# Side-chain changes in a minibinder against anaerobic ribonucleoside-triphosphate reductase-activating protein

The target protein: MNYMNYYPTDVVNGEGTRCVLFVSGCSHGCKGCYNEVAWNPNNGHEFTQELEDQIIKDLQDTRIKRKGITLSGGDPMHKRNAQQLVQLCHRIKTECPGKDIWLYTGYALEELKEDKNPYRQALLGYTDVLVDGKFEQELYDPGLRFRGSSNQRIIYLGDA

The starting binder, 91 residues long: SLKKVEELKEYAKFILKIVKERVEEIAKDGNKPLANVVAIAKKPGGTIEDLLKELSKVKDPTFKKQEVTKILNHANYLMKEVKEAIEKANQ

Predicted complex (target, then binder):
């Protein structure tokens, strides 16, 4: 898996102070997406064990308390990304209790529920808040919280 | 309660710092339509409201303007919530 950017500290890509990982690889081809360079899964940097360990360390930091992590960029649900992200999310849930996981995807929740890929199912199972739907330029609304276009949804998964 | 107010004020400064850094990153490389927005972001006294006001003068519908607008609107909502929390903590 490759990633475009890692922000150890962010306040605009989900609720609270968060880590944000912008992965590489997207099959949606959304017109007007400012992350077009993220469409190629071979772009960016290799997601190494060192970066995974740094993410865990950042989530455990008591000096800068983070609510959780946001997975975004290209698409975390891209077939090349899902397996590695399941490993990361498992570590977060076991080593960083109480931290939430926000996930941005161009796939609708209904599509993901019917998807037979076991890594996509596991990743969905770790996700606390799903922001689903592809960016649509004609529906752009800069007043929306955590979204770029009005077709996108913020879905709080689970009992919380 | 005075300790809580101090923590919230530091959080507000932190929000402003992070948001200004992101605006500069998106608009770097000499983006002329956003040059005045970047100039405000570099000023210590620049506020989210100052940035939004300057951004509203930009007529060019670039994707960078769209992203900066989204970021600033979110930050503005967040800053309002922090200000309200400070007011409640002072009661």
């Amino acid at each position: 898996m490759n990633y475009m950017n890692y922000y150890p500290t962010d306040v605009v890509n989900g609720e609270g102070t968060r880590c944000v990982l912008f992965v590489s690889g997207c099959s949606h081809g959304c017109k007007g997406c400012y992350n077009e360079v993220a469409w190629n899964p071979n772009n960016g940097h290799e997601f190494t064990q060192e970066l995974e360990d740094q993410i865990i360390k950042d989530l455990q930091d008591t000096r800068i308390k983070r609510k959780g992590i946001t997975l975004s960029g290209g698409d975390p649900m891209h077939k090349r990304n899902a397996q590695q992200l399941v490993q990361l999310c498992h570590r977060i849930k076991t080593e960083c209790p109480g931290k939430d996981i926000w996930l941005y995807t161009g796939y609708a929740l209904e599509e993901l529920k019917e998807d037979k890929n076991p890594y996509r199912q596991a990743l969905l199972g770790y996700t606390d808040v799903l922001v689903d739907g592809k960016f649509e330029q004609e529906l752009y609304d800069p007043g929306l919280r955590f979204r770029g276009s009005s077709n996108q949804r913020i879905i709080y998964l689970g009992d919380a | 309660s005075l300790k809580k107010v101090e923590e919230l004020k530091e959080y507000a400064k932190f929000i402003l710092k992070i948001v200004k850094e992101r605006v500069e990153e998106i608009a770097k490389d000499g983006n002329k339509p956003l040059a005045n927005v970047v100039a405000i972001a570099k000023k210590p006294g620049g506020t989210i409201e100052d940035l939004l006001k300057e951004l509203s003068k930009v007529k060019d519908p670039t994707f960078k303007k769209q992203e900066v607008t989204k970021i600033l609107n979110h930050a503005n909502y967040l800053m309002k919530e922090v200000k309200e929390a400070i007011e409640k903590a002072n009661q």

The binder's helix 1 lies against the target's Tyr7, Thr9, Asp10 and Val11. Helix 4 meets target loops carrying Val12, Gly32, Tyr34 and the stretch from Gln137 to Phe146. All structures and outcomes here are model predictions, not experimental results.

Each round is compared with the current lead, initially the starting binder. Changes carry forward only when their variant takes the lead.

## 1. Phe63Asn

The binder's Phe63, on helix 4, rests against the target's Gly32. Would dropping Phe63Asn from the panel mean missing a better binder?

No, drop it; predicted binding declines sharply. No reliable bound arrangement emerges, perhaps because a polar amide is a poor cover for this loop.

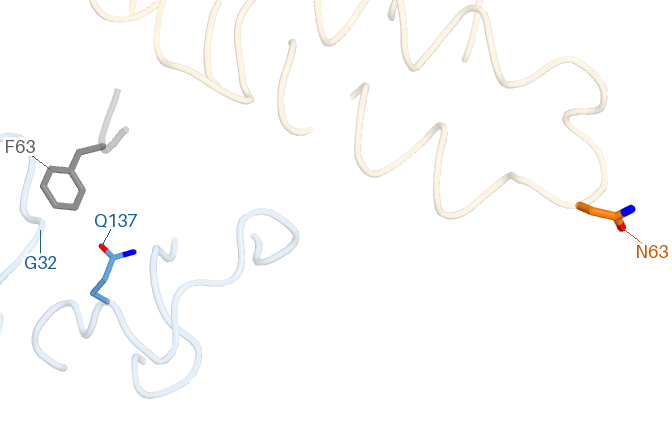
Phe63Asn laid onto the earlier design's pose, with the old side chain gray, the new one orange and target Gly32 and Gln137 blue. These views use one predicted model apiece and draw its polar contacts as dashes; the text follows the consensus of the predictions, so the two can differ.

## 2. Glu25Phe/His74Met

The binder's Glu25 lies against and hydrogen-bonds to target Tyr7, while its His74 touches target Val12 and Phe146. Would Glu25Phe/His74Met be a step backward?

Yes, modelled binding worsens greatly, and the binder's placement becomes uncertain. Phenylalanine cannot keep the hydrogen bond to Tyr7, but either change could be responsible.

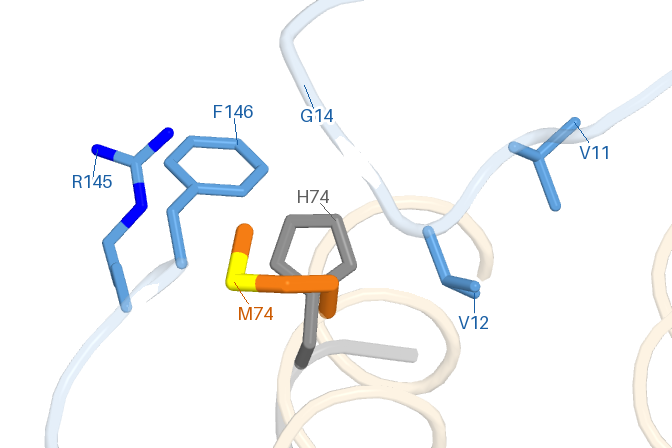
His74Met beside target Val12, Arg145 and Phe146.

## 3. Glu81Trp

Glu81, on the binder's helix 4, only grazes target Arg145. How is predicted binding affected by Glu81Trp?

Very negatively, with no dependable complex. So faint a contact does not explain the loss, though an acid near Arg145 may help at a distance, or tryptophan may be too bulky.

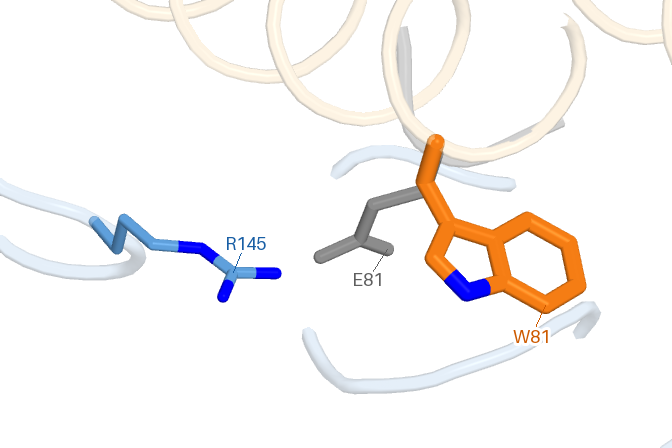
Glu81Trp laid onto the earlier design's pose, with target Arg145.

## 4. Phe14Glu/Leu78Trp

On helix 1, the binder's Phe14 covers target Thr9, Val11 and Thr17; on helix 4, its Leu78 meets the same valine. Would skipping Phe14Glu/Leu78Trp mean missing a better binder?

No, skip it; computed binding falls steeply, leaving no trustworthy contacts to read. Burying a charge or forcing a large ring beside Val11 could each be costly.

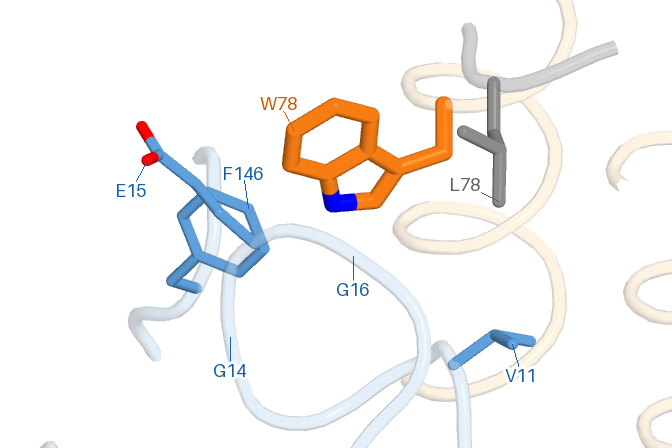
Leu78Trp near target Val11, Gly14 and Phe146.

## 5. Phe14Leu

Here the binder's Phe14, against target Thr9, Val11 and Thr17, changes alone. Would Phe14Leu be a step backward?

No, it is a predicted step forward and becomes the current lead. Leu14 keeps only the Thr9 contact, and the binder's Ile18 now reaches Thr9 too. A smaller side chain that remains hydrophobic may let helix 1 settle more comfortably.

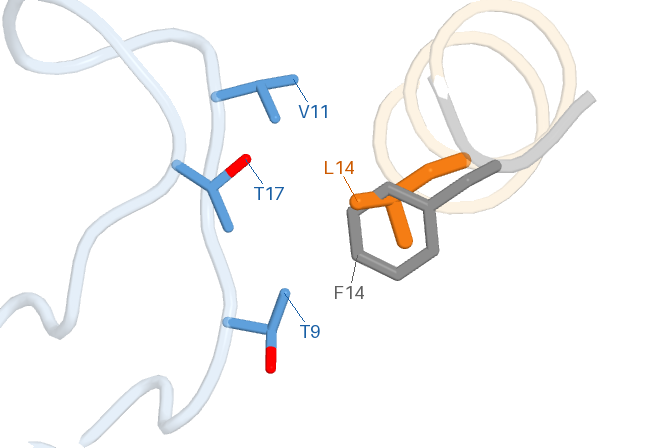
Phe14Leu with target Thr9, Val11 and Thr17.

## 6. Glu25Lys/Phe63Glu

In the current lead, Glu25 hydrogen-bonds to target Tyr7, and Phe63 touches target Gly32 and Tyr34. How does Glu25Lys/Phe63Glu affect binding?

Negatively, by a wide predicted margin. The binder finds no convincing position. Lysine cannot accept a hydrogen bond from tyrosine, and glutamate puts charge where a nonpolar ring sat; either may matter.

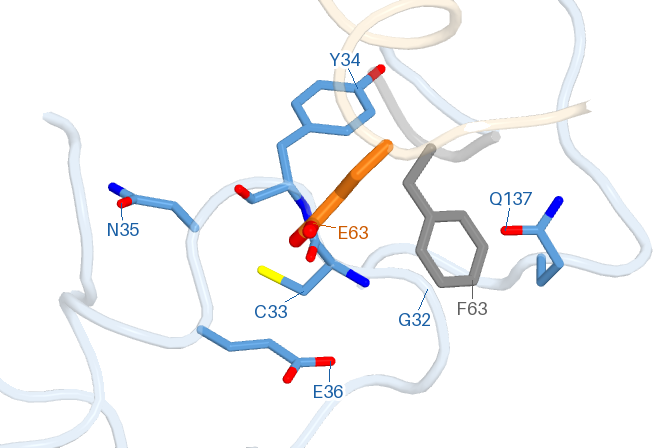
Phe63Glu near target Gly32, Tyr34 and Glu36.

## 7. His74Asn

The current lead's His74 hydrogen-bonds to the backbone of target Val11 and nestles against target Val12 and Phe146. Would leaving out His74Asn mean missing a better binder?

No, leave it out; expected binding is far weaker, and the bound geometry is unresolved. Asparagine can form hydrogen bonds but may be too short to fill this space.

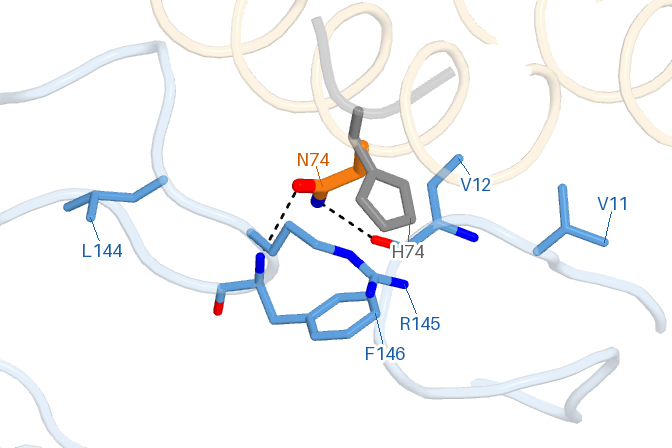
His74Asn among target Val11, Val12 and Phe146.

## 8. Arg22Tyr/His74Gln

The binder's Arg22, on helix 1, leans on target Tyr7 and forms a salt bridge with target Asp10. Its His74 meets target Val11, Val12 and Phe146. Would Arg22Tyr/His74Gln set the binder back?

Yes, predicted binding worsens severely, with no credible placement. Tyrosine lacks the charge to pair with Asp10, a plausible cost that cannot be separated from glutamine's effect.

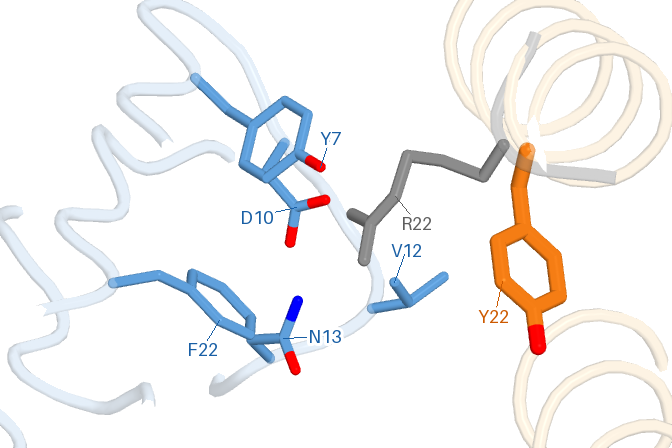
Arg22Tyr laid onto the earlier design's pose, with target Tyr7, Asp10 and Val12.

## 9. Phe63Pro

The ring of binder Phe63 sits against target Gly32 and Tyr34. How is modelled binding affected by Phe63Pro?

Positively, so Pro63 joins Leu14 in the current lead. Proline keeps those contacts, and binder Glu25 gains a hydrogen bond to target Asn5. Set beside the asparagine and glutamate variants, this suggests the loop prefers a nonpolar partner, which need not be aromatic. Proline's rigidity may also help.

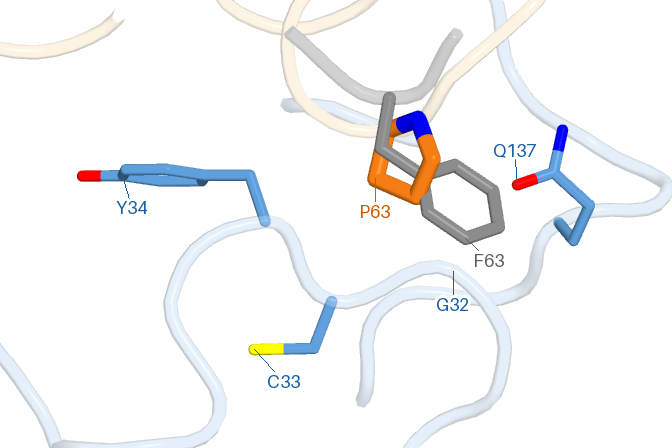
Phe63Pro beside target Gly32, Cys33 and Tyr34.

## 10. Tyr11Gln

The binder's Tyr11, on helix 1, just brushes target Val11 and Thr17. Would discarding Tyr11Gln mean losing a better binder?

No, discard it; predicted binding declines. Gln11 makes no lasting contact with the target, although binder Ile18 picks up target Asp10. The contacts leave the decline largely unexplained.

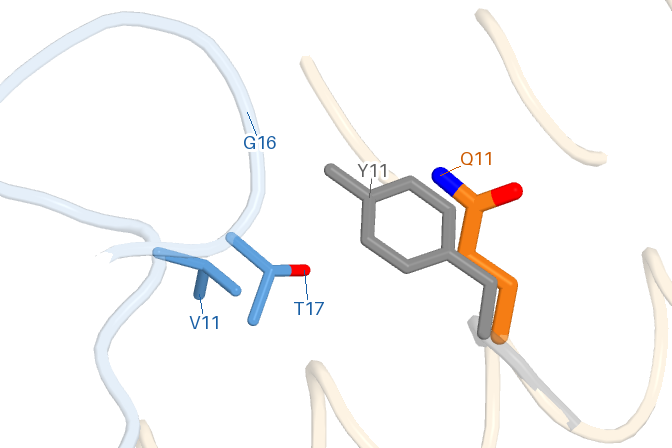
Tyr11Gln near target Val11, Gly16 and Thr17.

## 11. Ile18Val

Ile18, on the binder's helix 1, presses against target Thr9 and Val11. Would Ile18Val be a step backward?

No, the prediction is more like standing still, and the current lead keeps isoleucine. Val18 holds Thr9 and trades Val11 for target Asp10. Both side chains are branched and hydrophobic, which probably makes the missing carbon easy to tolerate.

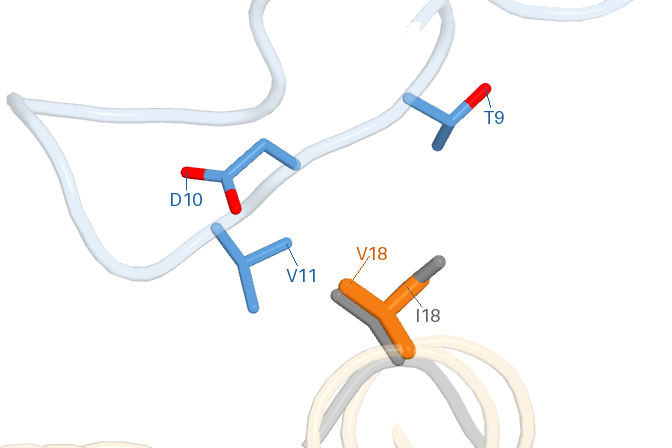
Ile18Val with target Thr9, Asp10 and Val11.

## 12. Tyr11Thr/Lys70Gln

Binder Tyr11 skims target Val11 and Thr17, while Lys70, on helix 4, lightly touches target Tyr140, Pro142, Leu144, Arg147 and Gly148. How does Tyr11Thr/Lys70Gln affect computed binding?

Negatively. Gln70 hydrogen-bonds to target Tyr34 and the backbone of target Arg147, but Thr11 has no stable partner. Binder Glu25 also loses target Asn5, and binder Ile26 leaves Tyr34. The new hydrogen bonds apparently fail to repay the losses, and neither change can be blamed alone.

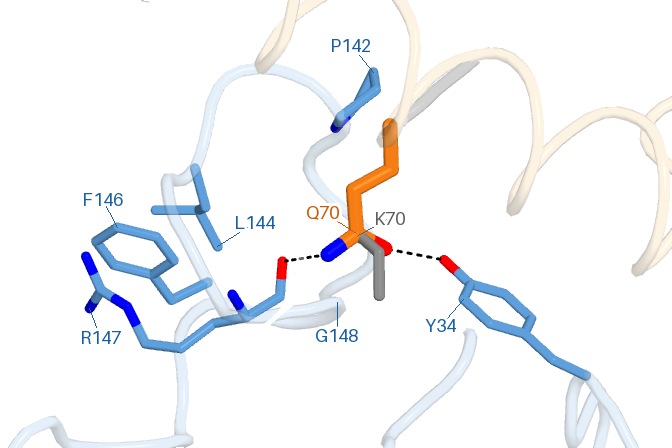
Lys70Gln among target Tyr34, Phe146 and Arg147.

## 13. Lys70Asp

Binder Lys70 still lies loosely along the target loop from Tyr140 to Gly148. Would dropping Lys70Asp mean missing a better binder?

No, drop it; predicted binding declines drastically, and no clear complex appears. A short, negative side chain may sit poorly near the loop's backbone carbonyls, and it lacks lysine's long hydrocarbon stem.

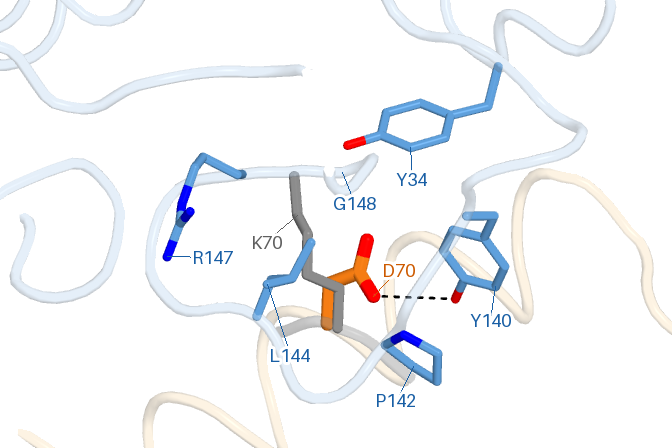
Lys70Asp near target Tyr140, Pro142, Arg147 and Gly148.

## 14. Ile18Val/His74Glu

Binder Ile18 touches target Thr9 and Val11. Binder His74 bonds to that valine's backbone and lies against target Val12 and Phe146. Would Ile18Val/His74Glu be a step backward?

No, modelled binding steps forward, and both changes enter the current lead. Val18 retains Thr9, while Glu74 keeps Val12 and Phe146 and adds packing and a salt bridge with target Arg145. Binder Lys70 settles onto target Phe146 and Arg147, and binder Ile71 onto Val12. The binder's Glu25, Ile26 and Pro63 release target Asn5, Tyr34 and Gly32, respectively.

Since Ile18Val alone is about neutral, glutamate probably supplies the gain by combining sufficient reach with a complementary charge.

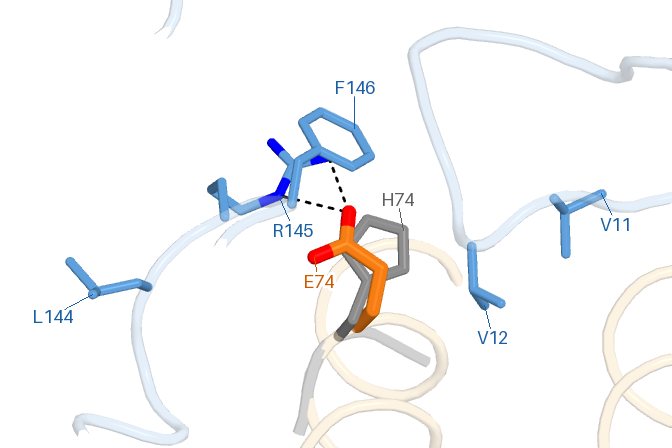
His74Glu beside target Val12, Arg145 and Phe146.

## 15. Arg22Lys/Tyr77Leu

Binder Arg22 pairs with target Asp10 and rests on target Tyr7. Tyr77, on helix 4, lies against and hydrogen-bonds to target Arg145. How is predicted binding affected by Arg22Lys/Tyr77Leu?

Very negatively. Lys22 preserves the salt bridge but leaves Tyr7 for target Val12, and Leu77 hardly reaches Arg145. Binder Lys70 loses target Phe146, although binder Glu25 regains target Asn5. Each change removes an arginine's contact with a tyrosine, so the flat shapes of these groups may matter.

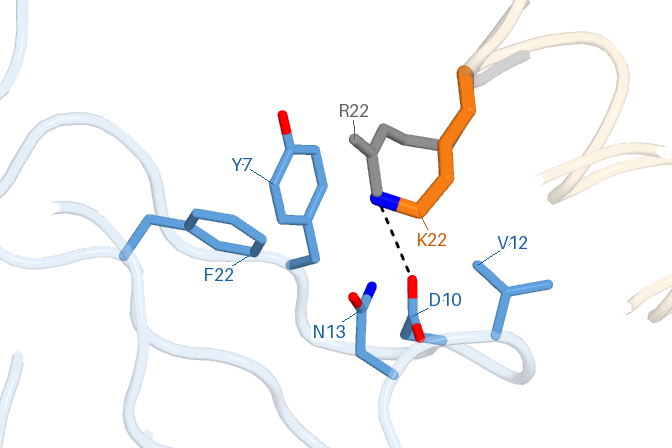
Arg22Lys with target Tyr7, Asp10 and Val12.

## 16. Lys70Phe/Tyr77Gln

Binder Lys70 runs along target Phe146, Arg147 and Gly148, and binder Tyr77 holds target Arg145. Would omitting Lys70Phe/Tyr77Gln mean missing a better binder?

No, omit it; expected binding declines. Phe70 keeps Phe146 and Arg147 but loses Gly148, and Gln77 touches Arg145 without the hydrogen bond. Binder Glu81 gains a salt bridge to Arg145, yet binder Gln66 loses its backbone hydrogen bond to target Tyr140, and binder Thr69 leaves target Pro142. Together the changes may unseat helix 4 along this loop.

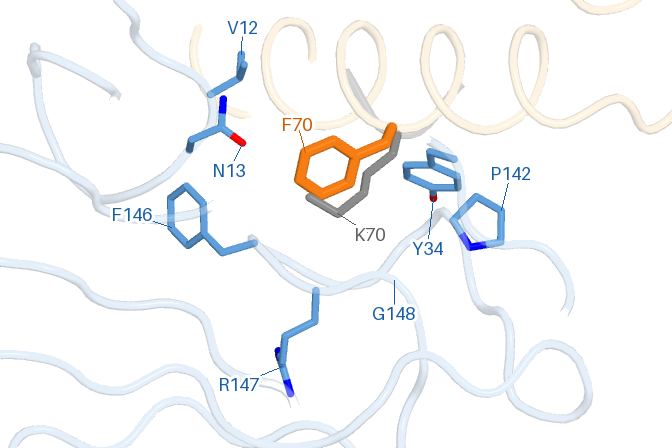
Lys70Phe among target Pro142, Phe146, Arg147 and Gly148.

## What this target wants from a binder

The best design comes from round 14. It carries Phe14Leu/Ile18Val/Phe63Pro/His74Glu and is predicted to bind far better than the start, with a confidently modelled interface.

Its sequence: SLKKVEELKEYAKLILKVVKERVEEIAKDGNKPLANVVAIAKKPGGTIEDLLKELSKVKDPTPKKQEVTKILNEANYLMKEVKEAIEKANQ

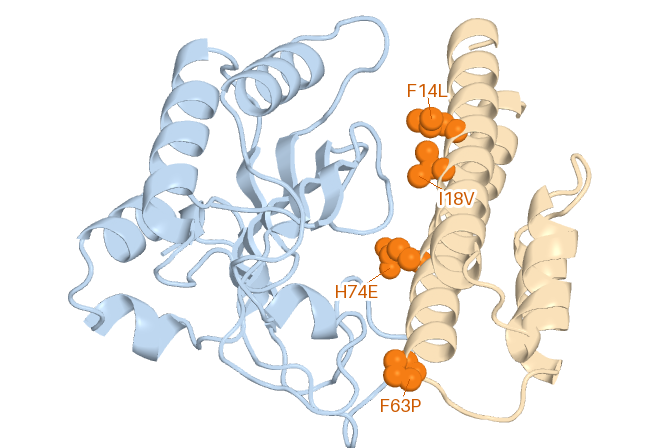
The final complex, with the target pale blue, the binder pale orange and side chains that differ from the start as orange spheres.

Around the target's Thr9, Val11 and Val12, the predictions favor moderately sized hydrophobic side chains: the binder's Leu14, Ile15, Ile71 and Leu78, with valine or isoleucine at 18. Beside them, binder Arg22 and Glu25 hold target Tyr7, and Arg22 pairs with target Asp10.

At the target's Arg145, they favor an acid at binder position 74 and a hydrogen-bonding ring, tyrosine, at 77. The binder's Gln66, Thr69, Lys70 and Asn73 follow the same loop, while its Glu67 rests on target Tyr34. Binder position 63 fares best as compact, nonpolar proline.

The predictions argue against asparagine at binder positions 63 or 74, aspartate at 70, glutamine at 11 and tryptophan at 81, so even lightly touching positions deserve care. They also favor leaving the binder's Arg22, Glu25, Tyr77 and Leu78 alone, though that evidence comes only from paired changes.